# Reading the interface of an archease minibinder, mutation by mutation

The surface this binder covers has two neighbouring parts: a helix where glutamates lie among hydrophobic side chains, and a patch of strands and loops carrying aspartates, histidines and a tyrosine. It belongs to the protein archease from an unclassified member of the Deltaproteobacteria, and the sequence used may be just one domain.

Target: MGYELVEHTADIGIRVWADDAKGLFEEAARGFFDIITDIKNVTAQIERTVTVRGSGWEEVMVAWLTELLYLYEVKGLLFCDFSVAEADRGKVKGIARGERFNEKRHSIKTVVKAVTYHQLEIREQDGRWHTQIIFDI

Starting binder, 92 residues: NEEEEEEEEEERLYKLFLSLFRKMYRIYRKNYEKLGPKNQKALESLERDFKSLLWEVLKLAARDGKMSYKEAEKEMRRLFEIYLKKAKEIIQ

Computed backbone of the complex, before any changes:
């Protein structure tokens, strides 16, 4: 008799680009919630300030999206709009705007189990910022 | 005041979750490129599975109210110790 972990093979991801780091984090959050729900059906009624820290861009990005996932999964908030005031290799501070999940108004497209570091790389090339983020579903 | 204590326990549990999540990532990043393909796949699977387990414990306590915050903290630390043991076997 025994136990064995089974690898999950289905993933979904986003490719994100912006003109600066603040925009990259804003667009990453927007794309993330558009995976979760039809973001057009979410209205900006409630604000939450989100401040995250980490060692390098990758840790900060995962912390950013993970805290937003936490607010959705645990506090029941869906977000549609994001304003990042500070972004650097150790910190992101921003505001997420949305509303409480309402099953009559919102449909869930994808259940995200984790924001992953898989193949995560944040880079700037030719004045544009790029990343790809893979989610475990 | 009970509400304030619960928020402090929830925040403490979430911070523990993030700390363990980051420790797993740092072990992964330090060791992944040094491994052969079989062990690379094993480490990827281990990290994915244990991140998911930690997340579920967080939700059981903070969302579902089916586990106390003290119980969740103990379970997360237990899972992380199991993770460390398995990761060492893969990295060796």
């Amino acid at each position: 008799m025994g136990y064995e972990l089974v690898e999950h093979t289905a993933d979904i991801g986003i490719r994100v680009w912006a003109d600066d780091a603040k925009g990259l984090f804003e667009e990453a959050a927007r794309g993330f919630f558009d995976i979760i729900t039809d973001i057009k059906n979410v209205t900006a009624q409630i604000e939450r300030t989100v401040t995250v820290r980490g060692s390098g861009w990758e840790e900060v990005m995962v912390a950013w999206l993970t805290e937003l996932l936490y607010l959705y999964e645990v506090k029941g908030l869906l977000f549609c709009d994001f304003s990042v005031a500070e972004a650097d290799r150790g910190k992101v501070k921003g505001i997420a705007r949305g509303e409480r999940f309402n099953e009559k108004r919102h449909s869930i497209k994808t259940v995200v189990k984790a924001v992953t570091y898989h193949q995560l790389e944040i880079r700037e090339q030719d004045g544009r910022w790029h990343t790809q983020i893979i989610f475990d579903i | 005041n009970e509400e304030e204590e619960e928020e402090e326990e929830e925040e403490r549990l979430y911070k523990l979750f993030l700390s363990l999540f980051r420790k797993m990532y740092r072990i992964y990043r330090k060791n992944y490129e040094k491994l052969g393909p079989k062990n690379q796949k094993a480490l990827e699977s281990l990290e994915r599975d244990f991140k998911s387990l930690l997340w579920e414990v967080l939700k059981l306590a903070a969302r579902d109210g089916k586990m106390s915050y003290k119980e969740a903290e103990k379970e997360m630390r237990r899972l992380f110790e199991i993770y460390l043991k398995k990761a060492k076997e893969i990295i060796q």

At the start, binder helix 1 lays E10, Y14 and F21 along the target helix, while its Y25 reaches target E59 and Y117. From binder helix 2, W55 rests against target L69, Y70 and E73, R63 pairs with target E73, and R48 pairs with target D11 and D136.

All structures and binding changes here come from computation, and none has been measured. Each trial is compared with the parent, meaning the best design up to that point.

## Trial 1: Y14Q and Y25R

This pair is predicted to be damaging. Binder Y14 lies against target E67 and Y70 and hydrogen-bonds to the E67 backbone; glutamine bonds to the E67 side chain instead. Binder R25 keeps target Y117 but leaves E59, which also loses its salt bridge to binder R26. Either missing ring could explain the result, and the starting design remains the parent.

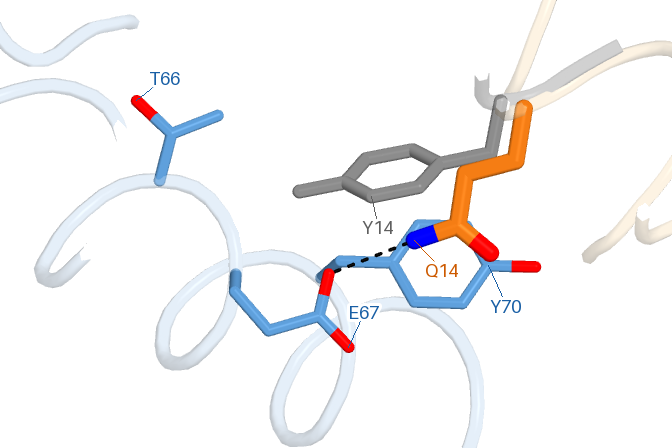
Y14Q beside target T66, E67 and Y70, with the old side chain gray, the new one orange and target residues blue. These views use one predicted model apiece and draw its polar contacts as dashes; the text follows the consensus of the predictions, so the two can differ.

## Trial 2: R63Y

Tyrosine here is predicted to be severely damaging. In the parent, R63 on helix 2 forms a salt bridge with target E73 and leans on V74. The variant cannot be placed reliably on the target, so it is only an inference that this spot prefers a flexible cation to a neutral ring.

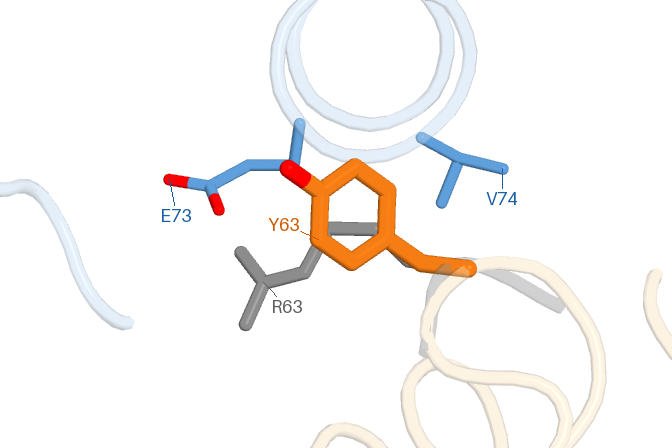
R63Y with target E73 and V74.

## Trial 3: F17N and R63K

Together, these mutations are predicted to be damaging. Lysine preserves the salt bridge to target E73 but gives up arginine's packing against E73 and V74. On helix 1, F17 only grazes target T66, and asparagine makes no lasting contact. Binder F21 and L58 also let go of target V62 and Y70, respectively, so looser packing may outweigh a new salt bridge between binder K59 and target E73.

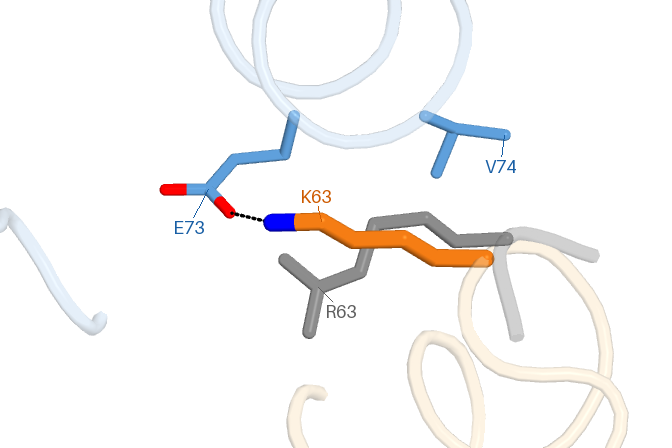
R63K next to target E73 and V74.

## Trial 4: R48K

The swap is predicted to be tolerated, with no real change, and the parent stays. On helix 2, arginine pairs with target D11 and D136 and touches H8. Lysine keeps the D11 salt bridge and some packing on D136, suggesting that arginine's extra contacts add little.

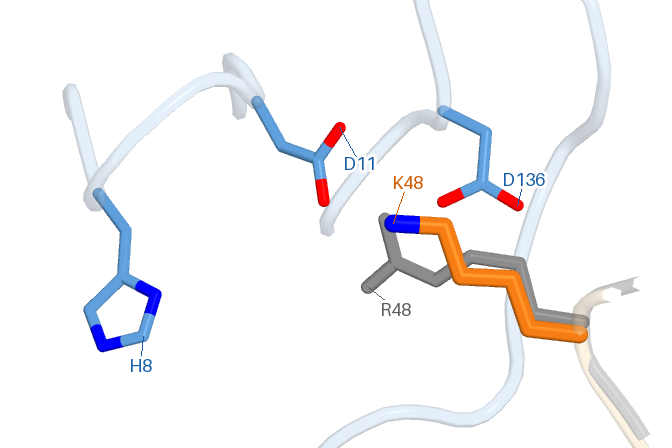
R48K among target H8, D11 and D136.

## Trial 5: L46V and R48L

These helix 2 mutations are also predicted to be tolerated, without displacing the parent. Neither side chain at binder position 46 steadily engages the target. L48 trades both salt bridges for packing on target T116 and D136, while binder Y14 and E44 gain hydrogen bonds to target E67 and H118, respectively. A positive charge at 48 looks dispensable in this setting.

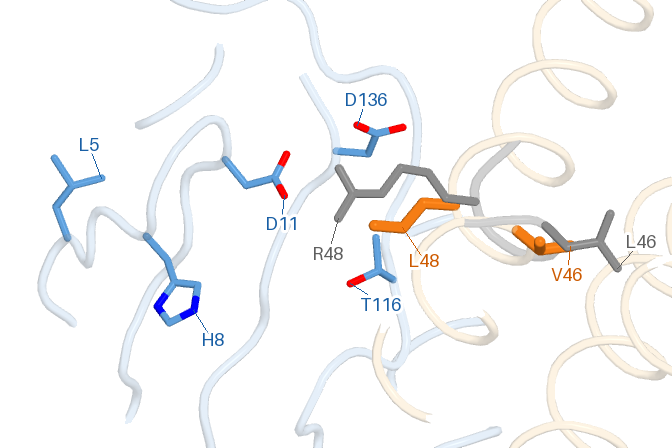
R48L and L46V with target L5, H8, D11, T116 and D136.

## Trial 6: Y25M

Methionine is predicted to be advantageous, and this variant becomes the parent. Where tyrosine touches target E59 and Y117, M25 reaches E58 and V62 as well, and its backbone hydrogen-bonds to Y117. Binder Y28 and E47 also join in around target Y117. A slim, flexible side chain probably lets helix 1 settle better between the target's helix and loop.

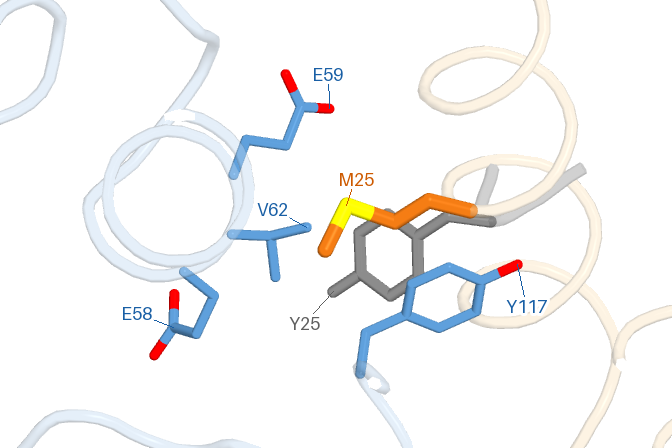
Y25M amid target E58, E59, V62 and Y117.

## Trial 7: M24Y

This mutation is predicted to be strongly damaging. Binder M24 only brushes target Y117, and tyrosine finds no stable partner. Next door, binder M25 loses target E59 and V62, so the added bulk may act by disturbing how helix 1 sits.

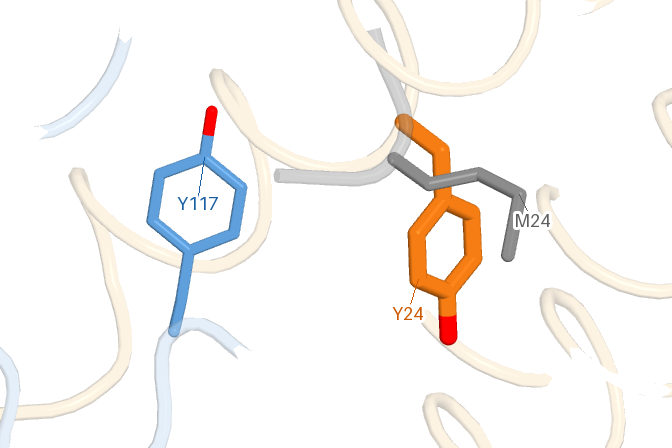
M24Y near target Y117.

## Trial 8: Y14V and R29F

The combination is predicted to be highly damaging. Binder V14 still touches target Y70 but loses both the packing and the backbone hydrogen bond at E67. Further along helix 1, F29 keeps target E58 and adds Y117, yet cannot replace arginine's hydrogen bond to the backbone of target L120. Each mutation removes a bond to the target's main chain, and their costs cannot be separated.

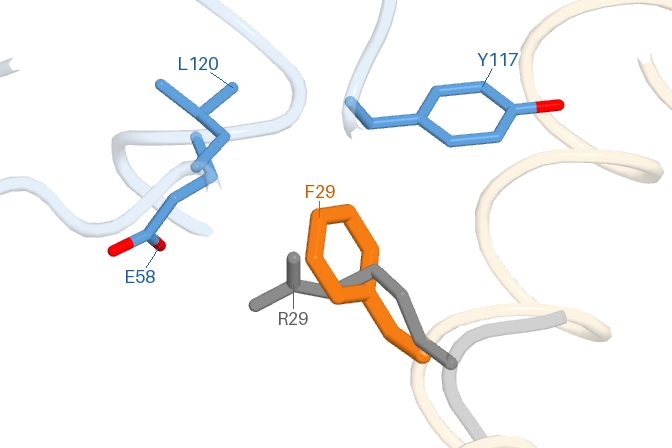
R29F with target E58, Y117 and L120.

## Trial 9: M25I

Isoleucine is predicted to be severely damaging. Of methionine's target partners, E58, E59 and V62 drop away, leaving Y117. Binder Y14 and R22 also lose their bonds to the target backbone. Hydrophobicity alone seems insufficient: isoleucine is shorter and branches near the main chain, so it probably cannot thread into the same space.

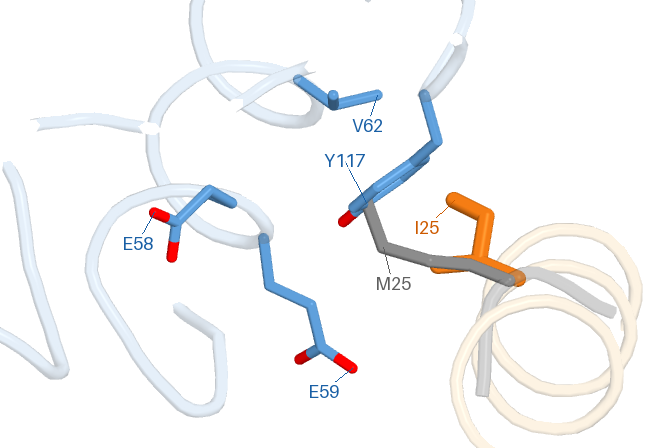
M25I beside target E58, E59, V62 and Y117.

## Trial 10: E47M

The prediction for E47M is that it is strongly damaging. This helix 2 glutamate both rests on target Y117 and hydrogen-bonds to it. The variant yields no trustworthy binding arrangement, but methionine is a poor hydrogen-bond acceptor, which makes the lost polar contact a plausible cause.

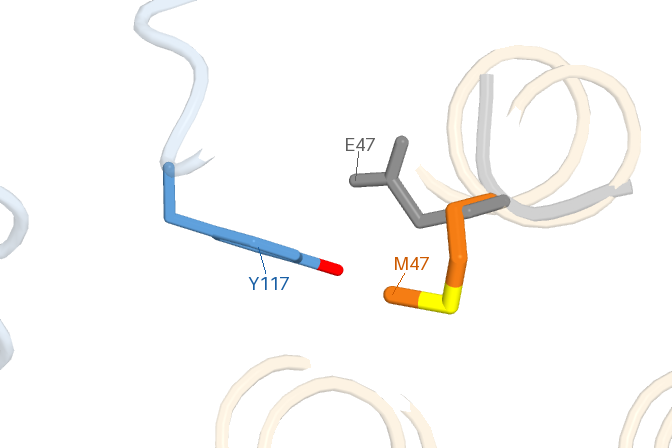
E47M near target Y117, with the variant overlaid on the parent's pose.

## Trial 11: K59E

Reversing this charge is predicted to be highly damaging. In the parent, binder K59 on helix 2 forms a salt bridge with target E73. The variant's placement is uncertain, but the old arrangement would bring two carboxylates together, so repulsion is a likely explanation.

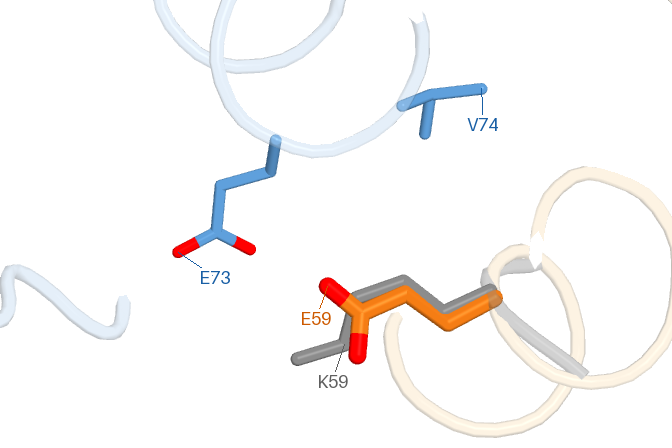
K59E by target E73 and V74, with the variant superimposed on the parent's pose.

## Trial 12: F21V and L58Y

Made together, these are predicted to be severely damaging. Binder F21 normally covers target V62 and Y117, while binder L58 meets target Y70. Valine could leave a gap and tyrosine could crowd its neighbours, but no dependable complex emerges to distinguish those ideas.

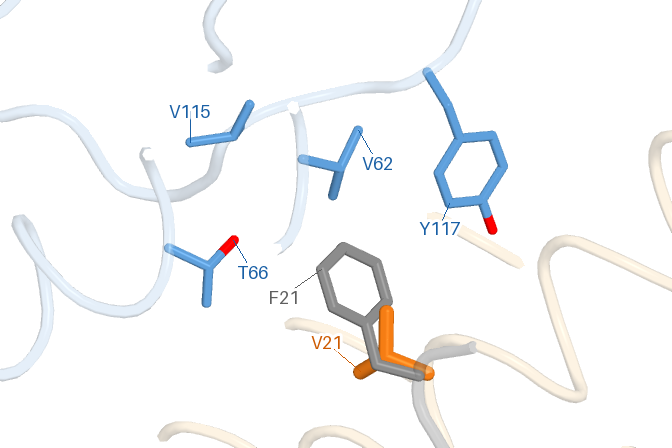
F21V with target V62, T66, V115 and Y117, the variant laid onto the parent's pose.

## Trial 13: E44Y

E44Y is predicted to be advantageous and joins Y25M in the parent. On helix 2, glutamate simply lies against target H118; tyrosine keeps that contact and adds a hydrogen bond to target D11. Binder Y32 gains target H118, binder K51 gains Y117, and binder F21 gains T66. A neutral hydrogen-bond donor plausibly suits this aspartate-bearing patch better than another acid does.

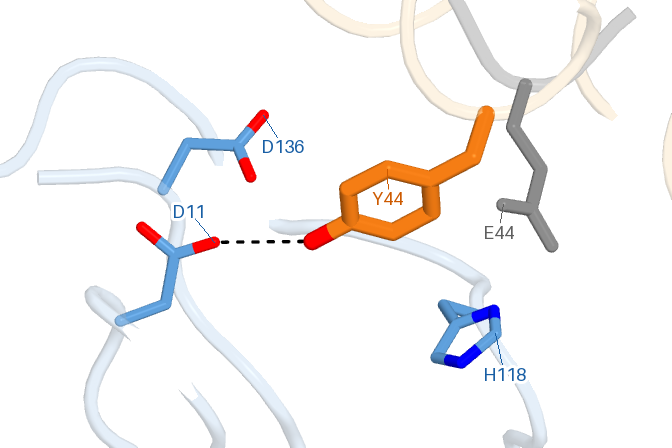
E44Y among target D11, H118 and D136.

## Trial 14: R22F and K59Y

This pair is predicted to be advantageous, and both mutations are carried forward. Binder R22 bonds to the backbone of target R53 and pairs with target E59; phenylalanine instead spreads over target E59, V62 and A63. Binder Y59 gives up lysine's salt bridge to target E73 and covers E73 and V74, while binder R63 picks up the pairing with E73. Binder W55 exchanges target E73 for T66 and A114.

Broader packing on the target helix seems to repay the lost polar contacts, though neither mutation can be credited alone.

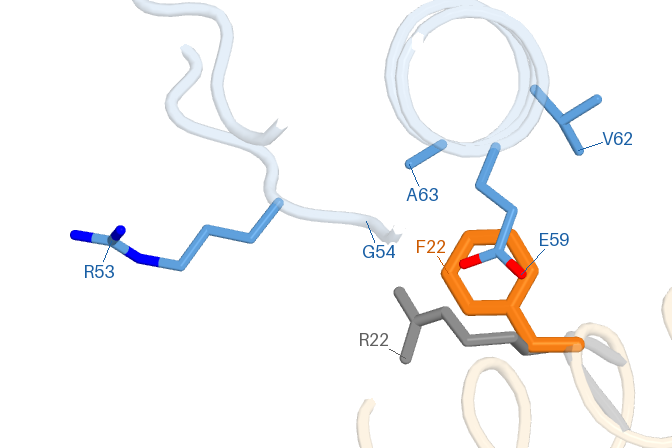
R22F with target R53, G54, E59, V62 and A63.

## Trial 15: R78K

This conservative swap is predicted to be strongly damaging. Binder R78 sits on helix 3 without any persistent target contact, and the variant has no reliable docked position. The interface contacts do not explain the result.

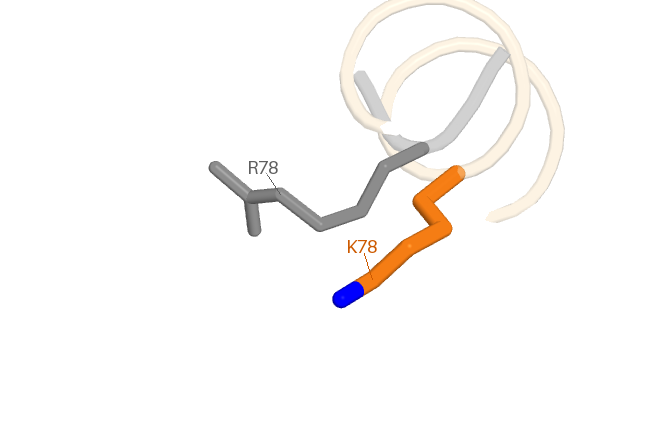
R78K, with no target residue close enough to draw.

## Trial 16: R48K

On the current parent, R48K is again predicted to be tolerated, and it is not adopted. Lysine retains the salt bridge to target D11 but loses the one to D136, along with a hydrogen bond to the backbone of target I137. Arginine's close approach to the like-charged target K113 disappears too, which may offset those losses.

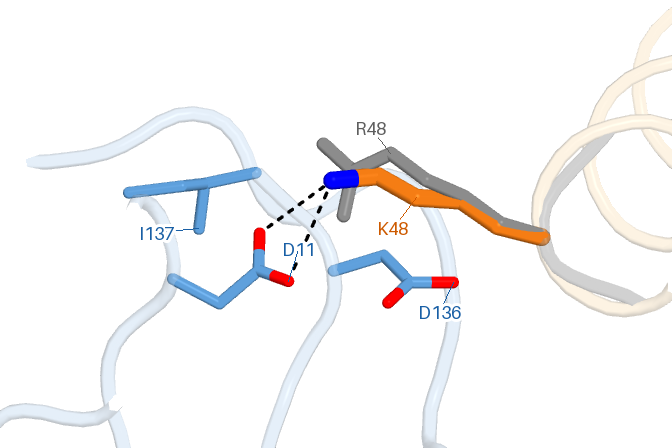
R48K beside target D11, D136 and I137.

## Trial 17: F21Q

Glutamine is predicted to be highly damaging. The ring's packing on target V62 and Y117 gives way to glancing contact with K113 and A114, and the binder shifts. Binder E11 takes over target Y70 and K75 from binder E10, and binder Y14 loses its bond to the target backbone. The hydrophobic ring thus appears to hold helix 1 in register.

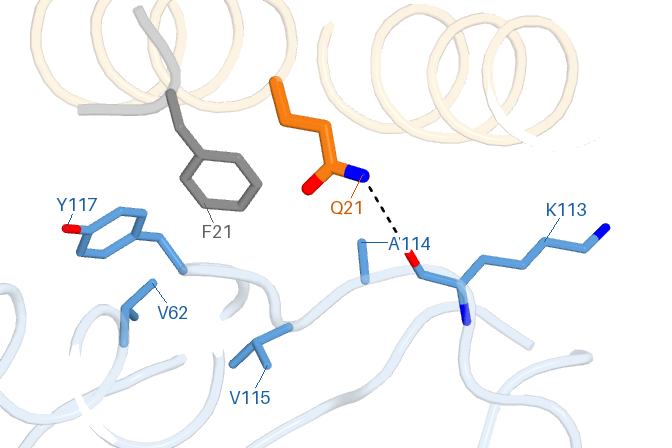
F21Q with target V62, K113, A114, V115 and Y117.

## Trial 18: Y69F

Removing this hydroxyl is predicted to be severely damaging. Binder Y69, on helix 3, has no regular contact with the target, and the variant cannot be positioned with confidence. An effect on the binder's own fold is conceivable, but the contacts offer no explanation.

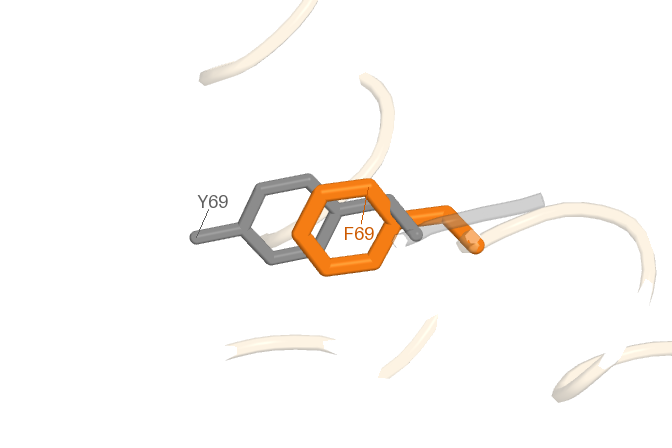
Y69F, with no target residue within drawing range.

## Trial 19: Y14F

Y14F is predicted to be strongly damaging. Phenylalanine still lies against target E67 and Y70 and even adds T66, but it cannot hydrogen-bond to the E67 backbone. Glutamine and valine at binder position 14 also lack that bond, and this single mutation points to the hydroxyl most directly.

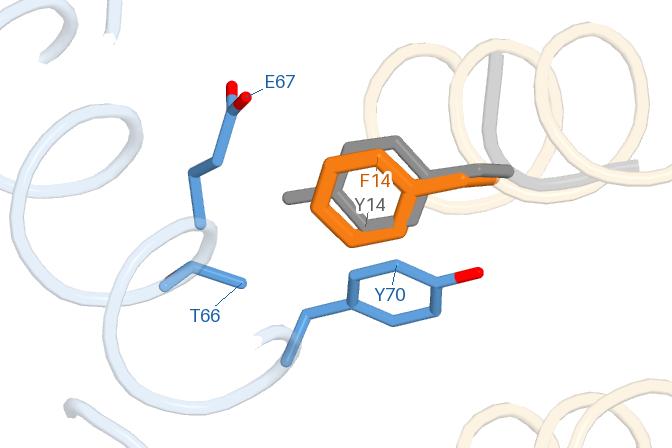
Y14F beside target T66, E67 and Y70.

## The resulting design: R22F, Y25M, E44Y and K59Y

The best design is the one from trial 14. It is predicted to bind far better than the start, and its interface is modelled with confidence.

Final binder: NEEEEEEEEEERLYKLFLSLFFKMMRIYRKNYEKLGPKNQKALYSLERDFKSLLWEVLYLAARDGKMSYKEAEKEMRRLFEIYLKKAKEIIQ

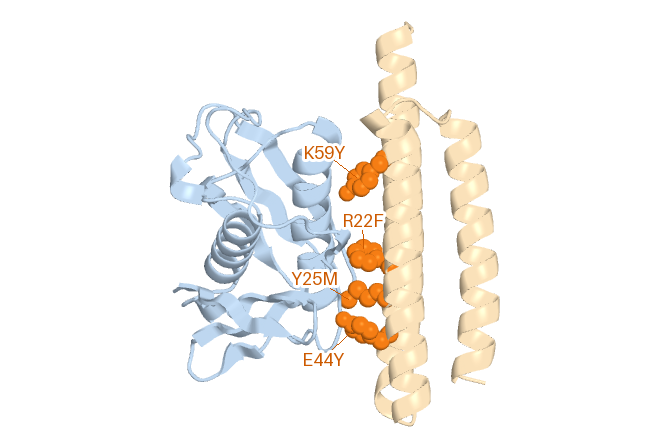
The whole final complex, with the target pale blue, the binder pale orange and side chains that differ from the start as orange spheres.

## What this target wants from a binder

Along the target helix, the predictions favor broad packing secured by well-placed polar groups. On binder helix 1, that means tyrosine at 14 for the backbone of target E67, phenylalanine at 21, and flexible methionine at 25 spanning target V62 and Y117. Binder F22 and Y59 are favored as a pair, with arginine at 63 facing target E73. Binder W55 sits centrally, though it is never varied.

Around the target's loop and strands, the predictions favor glutamate at binder position 47 for target Y117, and tyrosine at 44 for target D11 and H118. Binder position 48 is more forgiving, accepting lysine or, alongside L46V, leucine.

In the binder, they disfavor an acid at 59, isoleucine at 25, glutamine at 21, methionine at 47, tyrosine at 24 or 63, and loss of the hydroxyl at 14. They also favor leaving binder Y69 and R78 alone, since even mild mutations there are predicted to be very costly.